Biochemist: The target is the bacterial ribonuclease VapC: MKAYVLDTNVFVAAFRSDIGGSRQVLEAARARRFDLLLSVPLMLEYESVLTRPEHLAASRASKEDVSAVLDELASVGKRVELMIRTRPRLPDPNDWMVLETAINGRADAIVTFNDRDFRPVATRFRCSVVRPGEVIRGLAEETE

The starting minibinder is: MKSVKDLTFEEIKEILNEKEWKNFLKLAYKYFRYFKKMSKKFDIDDPDDLDKFYDALGNDLDYILELVKR

The two are predicted to dock like this:
């Protein structure tokens, strides 16, 4: 079973479109086709970003819709305790929660559209960086 | 200086302005909600479960304080 951490931009994309790789990744997490790694601070970050007015408008979601999705993912995901404090200098400091959850959880990959920012740091910790489409293709291969 | 995870709520209130303190209380509540969801079964009347929650909160307090500043 592969273990993944999702970058926030994957959630943003999944909320904006009923179709596409990000939405399929979210559905695969709900179906437990991979281990979704989460930490409580990362959940707070997801909620903070997804409930910004511009994102609610783009997704046509309410705050309650966001909360319900995040609650469901919390119940199916695996909690990671953040024991190792790497605090790397990433170009976007908001990426700290994603990276630290991946490192502490020994994720196989971080799933993101921002792969160039994560790759130099994640590879030091033997964590791959992949896009949502790569996840979906990998899951299709395992089914065979 | 004291480790962040050992700070009491009164000590945290002293280092935050009023707006940051209100945000901290909201985030601490949301932390409890997600911690409970992720723990599968949580009984607020069980002292061991409460100890696990406070241990987790203290461990993650530095992350919460970062989010308060955003």
């Amino acid at each position: 079973m592969k273990a993944y951490v999702l970058d926030t931009n994957v959630f943003v994309a999944a909320f904006r479109s009923d179709i596409g790789g990000s939405r399929q990744v979210l559905e695969a997490a709900r179906a437990r086709r991979f281990d979704l790694l989460l930490s409580v601070p990362l959940m707070l970050e997801y909620e903070s970003v997804l409930t910004r007015p511009e994102h609610l408008a783009a997704s046509r979601a309410s705050k309650e819709d966001v909360s319900a999705v995040l609650d469901e993912l919390a119940s199916v995901g695996k909690r990671v305790e953040l024991m190792i404090r790497t605090r790397p200098r990433l170009p976007d400091p908001n990426d700290w929660m994603v990276l630290e959850t991946a490192i502490n959880g020994r994720a196989d990959a971080i799933v993101t559209f921002n792969d160039r920012d994560f790759r130099p740091v994640a590879t030091r910790f033997r964590c791959s960086v992949v896009r949502p489409g790569e996840v979906i293709r990998g899951l299709a291969e395992e089914t065979e | 200086m004291k480790s962040v995870k050992d700070l009491t709520f009164e000590e945290i209130k002293e280092i935050l302005n009023e707006k940051e303190w209100k945000n901290f209380l909201k985030l601490a509540y949301k932390y409890f909600r997600y911690f409970k969801k992720m723990s599968k079964k949580f009984d607020i009347d069980d002292p061991d479960d409460l100890d696990k929650f406070y241990d987790a909160l203290g461990n993650d307090l530095d992350y919460i304080l970062e989010l308060v500043k955003r």

Where do they meet?

Structural biologist: Binder helices 2 and 3 cover a hydrophobic patch around the target's V40, P41, M43 and L44, bordered by its acidic E45, E47 and D71 and basic R79, R85 and R87. Every structure and binding outcome here is computed, not measured.

Biochemist: Taking that binder as the baseline, does F35->I + D60->N + R70->H hold the target more tightly?

Structural biologist: Seemingly not; its predicted grip loosens sharply. F35 lay against the target's R79, D60 against its P41, and R70 paired with its E45. No reliable pose emerges, so I can't apportion blame.

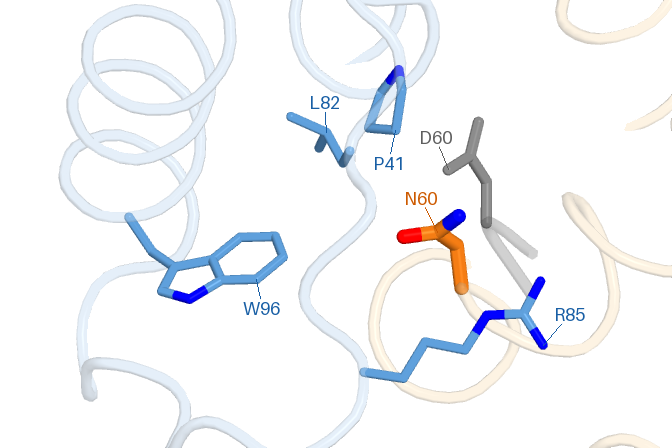
D60->N near target P41, L82, R85 and W96, with the old side chain gray, the new orange and target residues blue. Here and below, any dashes link polar atoms that lie close in one sampled model; only those that persist from model to model count as bonds in the text.

Biochemist: With Y34->D + M38->I + R70->Q, does the binder become less sticky?

Structural biologist: Yes, far less, by prediction. Y34 covered the target's M43, L44 and L70; aspartate instead sits near its D71, probably repelling it. The binder's I38 loses methionine's hydrophobic contacts, its Q70 cannot form a salt bridge, and the pose shifts.

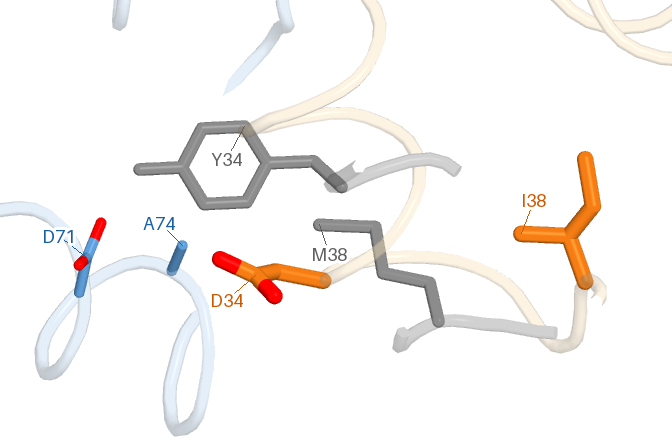
Y34->D + M38->I near target D71 and A74, with the old binder laid onto the new pose.

Biochemist: I'm tempted to drop Y31->V + N59->Q + D62->R. Would I miss a better candidate?

Structural biologist: No, predicted binding declines steeply. Valine no longer reaches the target's L44, and glutamine loses the hydrogen bonds to its L82 and R85. D62 paired with that R85, whereas arginine brings positive charge beside the target's R87.

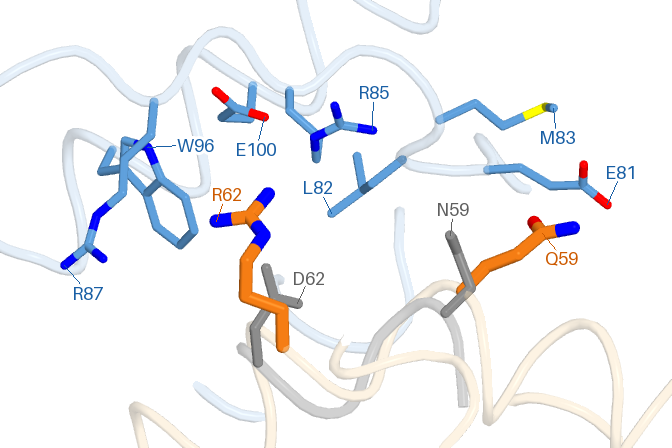
N59->Q + D62->R near target L82, R85 and R87.

Biochemist: Does M38->F + D60->K retain, exceed or fall short of the baseline's binding?

Structural biologist: It falls far short in the prediction. M38 nestled among the target's L38, V40, M43, A74 and R79, and D60 touched its P41. Without a trustworthy new pose, contacts can't explain the loss.

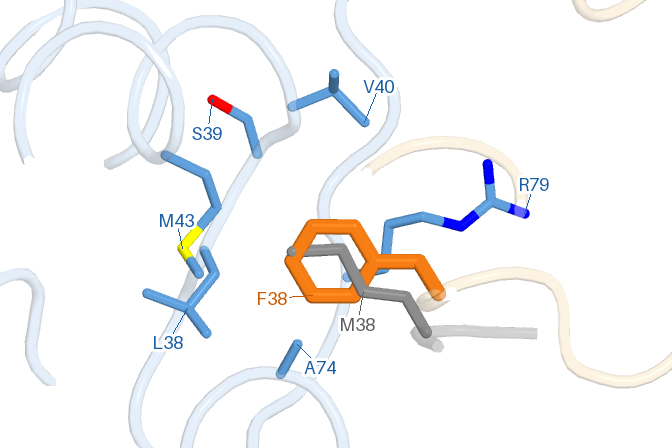
M38->F among target L38, V40, M43, A74 and R79.

Biochemist: With Y31->V + R33->H + D60->M, would binding suffer?

Structural biologist: Yes, heavily, according to the model. Methionine reaches the target's L44, but valine gives it up. Histidine trades arginine's salt bridge with the target's D71 for a hydrogen bond, and the binder's Y34 loses hold of target E47.

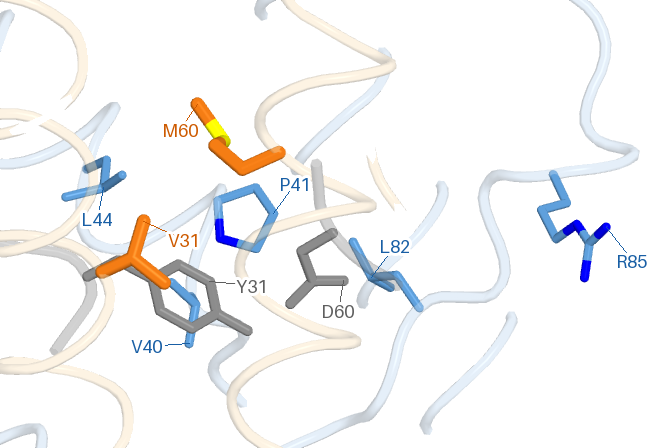
Y31->V + D60->M near target V40, P41 and L44.

Biochemist: If we make Y31->F + D60->N, do we lose affinity?

Structural biologist: Yes, predicted affinity falls. Phenylalanine keeps the target's V40 but loses its L44. Asparagine still touches the target's P41, though removing an acid near its R85 may cost something.

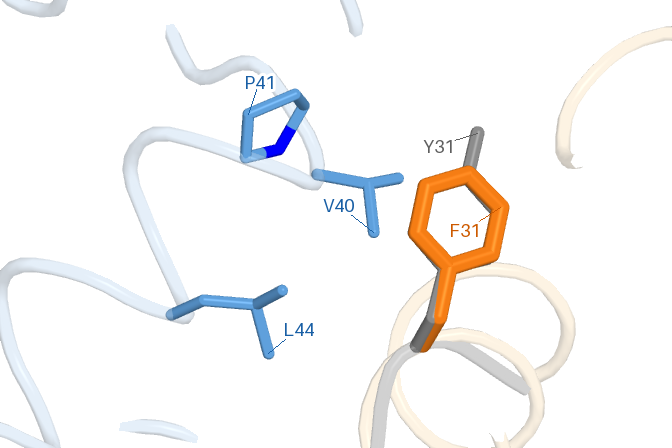
Y31->F beside target V40, P41 and L44.

Biochemist: Does Y34->I + N59->D grip more tightly?

Structural biologist: Seemingly not; the modelled grip is much looser. Isoleucine stays on the hydrophobic patch but misses the target's L70 and has no hydroxyl for its E47. Aspartate, lacking asparagine's amide donor, loses the bond to the target's L82 backbone.

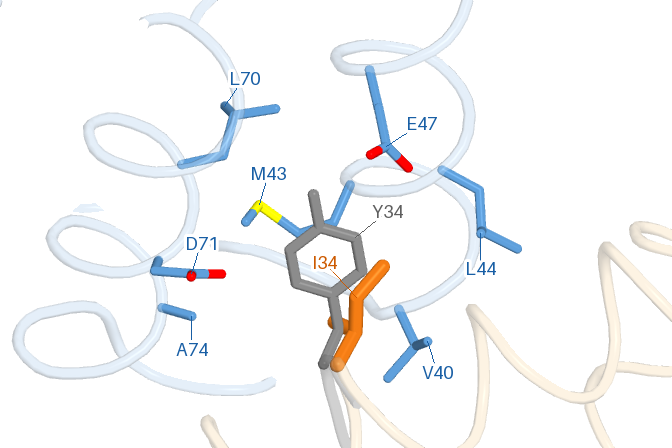
Y34->I near target M43, L44, E47 and L70.

Biochemist: Is R33->H + E66->L + L67->I less sticky?

Structural biologist: No, it is predicted to be stickier, and becomes the baseline. E66 only grazed the target's W96, while leucine rests on its P93. Isoleucine keeps the target's L44 and adds its M97, and histidine hydrogen-bonds to its D71. The binder's K30 also gains a salt bridge to target E47. Broader hydrophobic coverage plausibly helps, though no substitution is isolated.

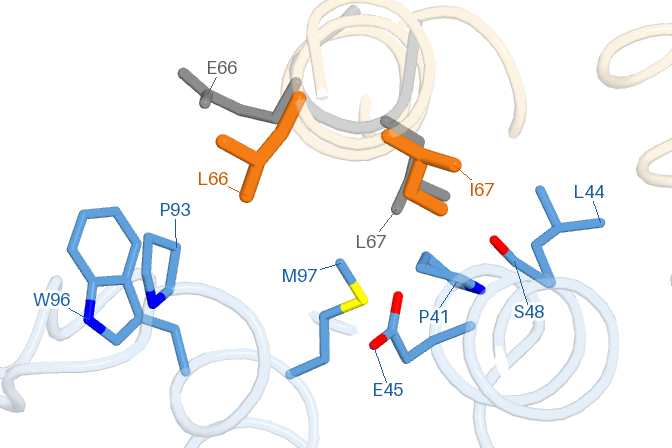
L67->I + E66->L near target L44, P93, W96 and M97.

Biochemist: Would dropping M38->F + S39->D mean missing a better binder?

Structural biologist: Yes, keep it; predicted binding improves, and this candidate becomes the baseline. Phenylalanine keeps methionine's contacts and adds the target's V40, which methionine had slipped from in the previous baseline, so it probably fills the pocket better. Binder position 39 has no lasting contact either way. This casts suspicion on D60->K in the earlier pairing, although the background differs.

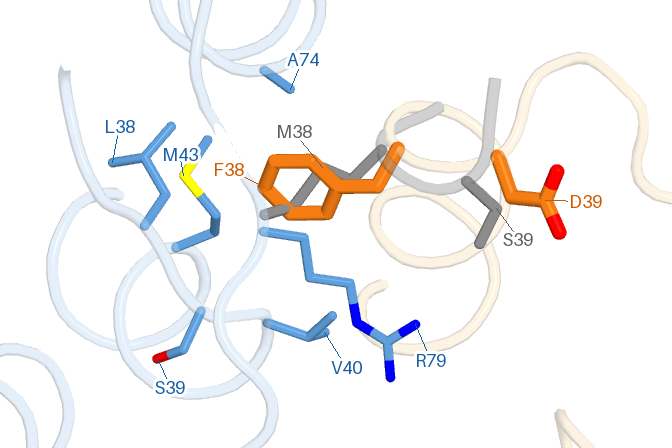
M38->F + S39->D, with target L38, V40, M43, A74 and R79.

Biochemist: How does F9->L + K36->M + D62->E compare with that baseline?

Structural biologist: It falls well short in the prediction. Binder positions 9 and 36 are off the interface. D62 now pairs with the target's R85 and R87, but glutamate keeps only R87, and the binder's N59 loses its bond to target L82.

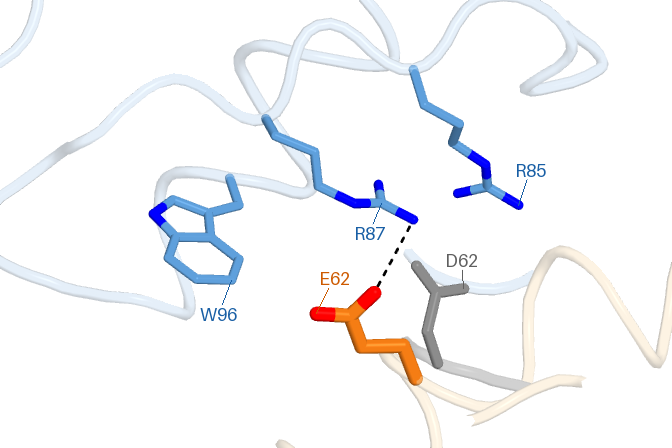
D62->E near target R85, R87 and W96.

Biochemist: Would binding suffer with F35->Y + D62->E?

Structural biologist: Yes, it is expected to. Tyrosine lies against the target's R79 as phenylalanine did, but glutamate forms no salt bridge, and the bond to the target's L82 goes again.

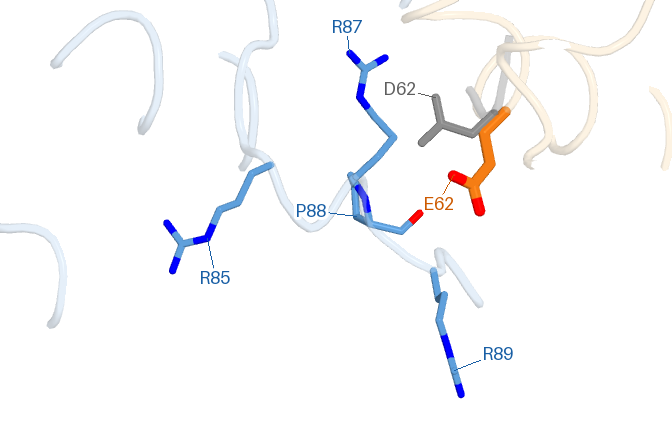
D62->E near target R85 and R87.

Biochemist: Do we lose affinity with L27->I + D60->S?

Structural biologist: Yes, predicted affinity plunges. Either residue at binder position 27 merely brushes the target's L44. Serine nearly leaves the target's P41, and neighbouring binder residues lose contacts with its L82 and R87, suggesting D60 helps seat helix 3.

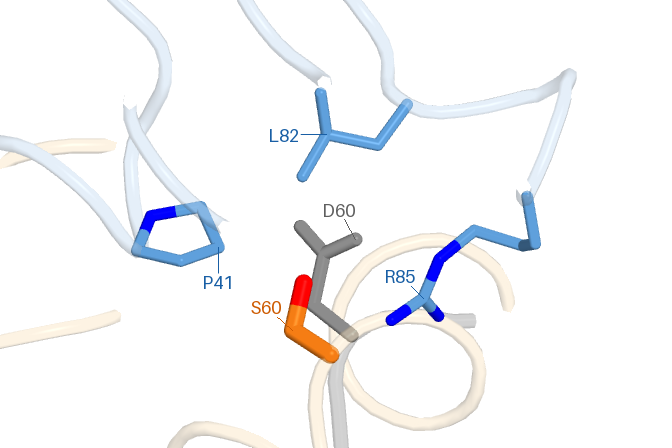
D60->S near target P41, L82 and R85.

Biochemist: Does K30->Y + F38->W hold on more tightly?

Structural biologist: Seemingly not; the computed grip weakens greatly. Tyrosine forfeits lysine's salt bridge to the target's E47. Tryptophan adds a hydrogen bond to the target's A74 backbone, but its bulk may displace the binder's Y34, which leaves target L44 and L70.

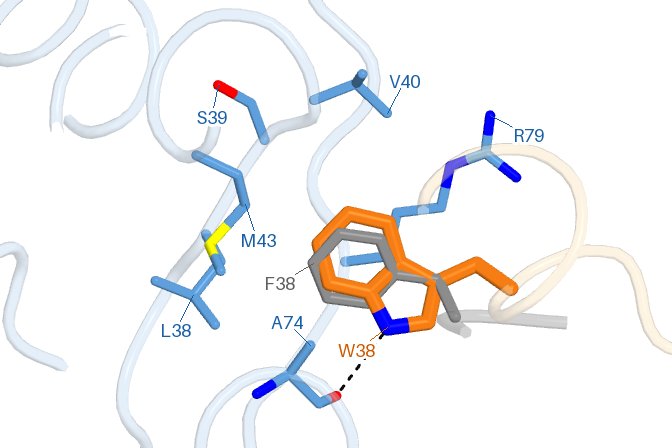
F38->W among target L38, V40, M43, A74 and R79.

Biochemist: Is K30->N + Y31->M + D62->A less sticky?

Structural biologist: Yes, far less in the model. Asparagine and alanine lack the charges that paired with the target's E47, R85 and R87, and methionine keeps its V40 but misses its L44.

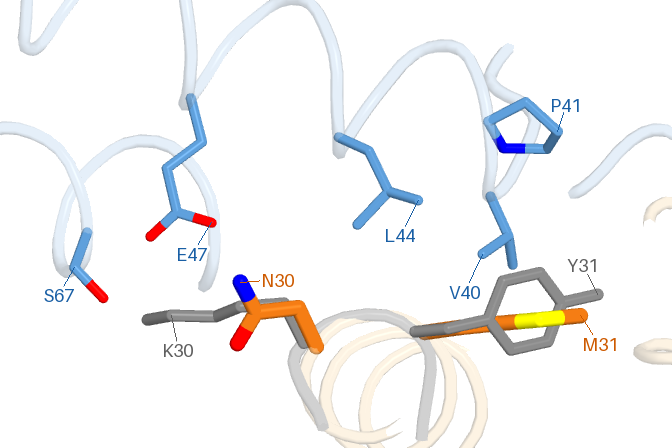
Y31->M + K30->N near target V40, L44 and E47.

Biochemist: Would I miss a better binder by dropping Y31->L + N59->H?

Structural biologist: No, predicted binding drops a long way. Leucine also misses the target's L44. Histidine hydrogen-bonds to the target's R85, but gives up asparagine's link to its L82 backbone.

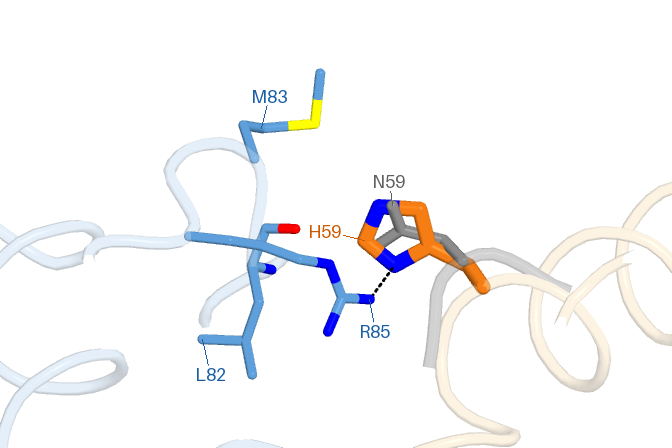
N59->H near target L82, M83 and R85.

Biochemist: Does K30->E + F38->M + L66->G match the baseline?

Structural biologist: It is predicted to fall far short. Glutamate turns attraction to the target's E47 into likely repulsion, and methionine lets go of its V40. Glycine removes leucine's packing on the target's P93 and N94 and may destabilize the binder helix.

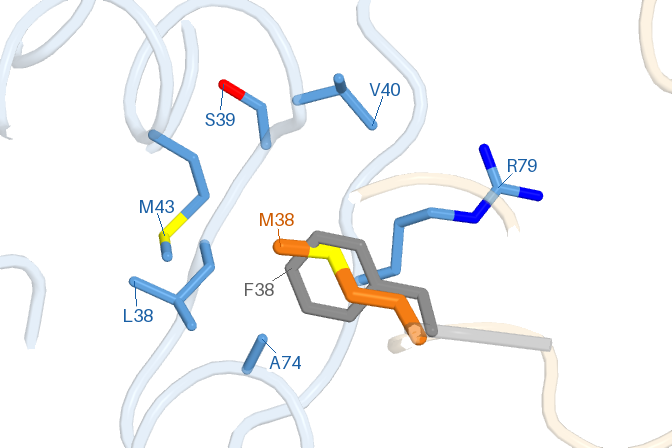
F38->M among target L38, V40, M43, A74 and R79.

Biochemist: Would K52->D + D62->E hurt binding?

Structural biologist: Yes, the model expects so. Binder position 52 makes no lasting contact before or after. Glutamate keeps the target's R85 but loses its R87, and the binder's L66 moves from target P93 to W96.

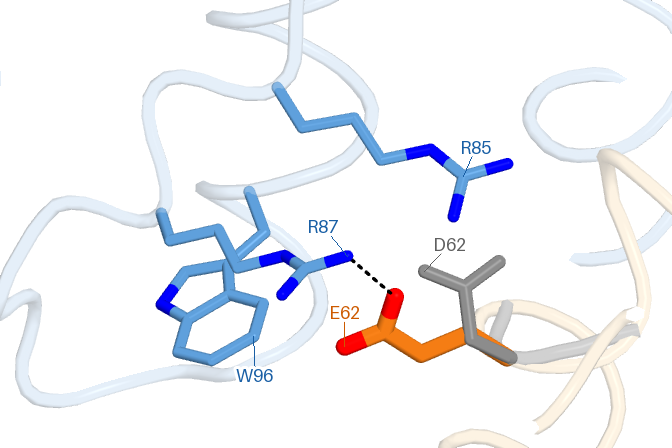
D62->E beside target R85, R87 and W96.

Biochemist: Does Y31->F + D62->E + R70->K cost affinity?

Structural biologist: Yes, a great deal, as computed. Phenylalanine keeps the target's V40 and L44 this time, but glutamate scarcely reaches its R85 and R87. Lysine preserves the salt bridge to the target's E45 while losing arginine's contacts with its S48 and N94.

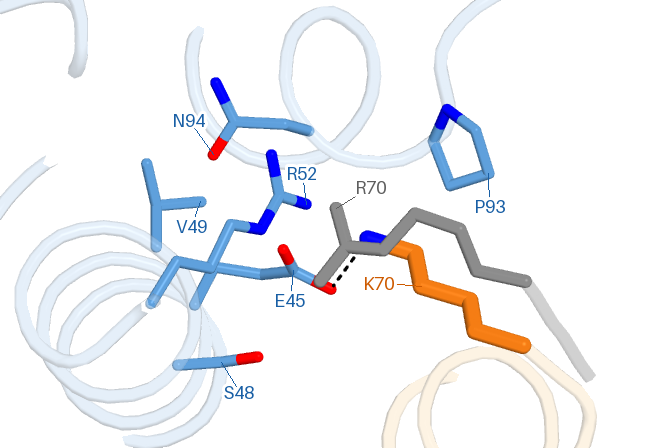
R70->K near target E45, S48, R52 and N94.

Biochemist: Does E14->G + D62->E tighten the hold?

Structural biologist: Seemingly not; the predicted hold loosens. Binder position 14 is off the interface, and glutamate keeps the salt bridges to the target's R85 and R87. The binder's L66 again swaps target P93 for W96, but contacts explain little here; glycine might weaken helix 1.

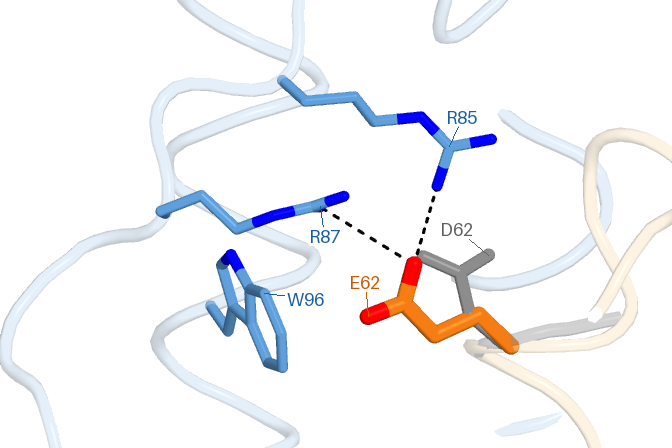
D62->E with target R85, R87 and W96.

Biochemist: Which design comes out best overall?

Structural biologist: The one carrying R33->H + M38->F + S39->D + E66->L + L67->I, with a confidently modelled interface and predicted binding far above the start: MKSVKDLTFEEIKEILNEKEWKNFLKLAYKYFHYFKKFDKKFDIDDPDDLDKFYDALGNDLDYILLIVKR

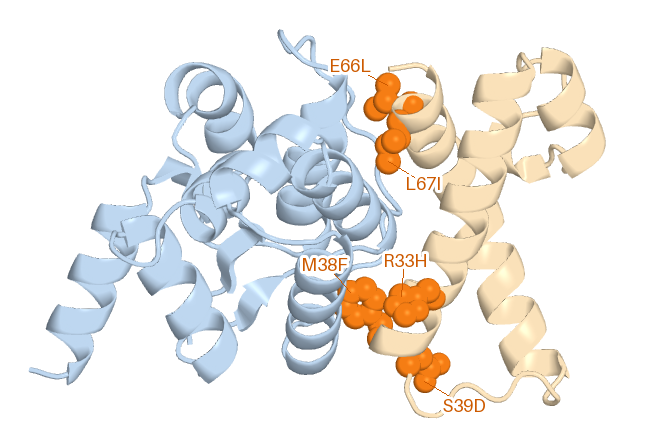
The final complex, with the target pale blue, the binder pale orange and side chains that differ from the start as orange spheres.

Biochemist: So what does this target want?

Structural biologist: The predictions favor a hydrophobic centre: binder Y31, Y34 and F38 over the target's V40, M43 and L44, with binder Y63, L66 and I67 extending coverage across target P41, P93 and M97. Around it they favor matched polar partners: binder K30 for target E47, H33 for target D71, N59 for the target's L82 backbone, D62 for target R85 and R87, and R70 for target E45, with binder D60 kept against target P41.

They disfavor like charges at the rim, smaller side chains at binder positions 31 and 34, and probably tryptophan at 38. Even glutamate at 62 appears only in candidates predicted to bind worse. Since substitutions always come in groups, each single-position preference remains an inference.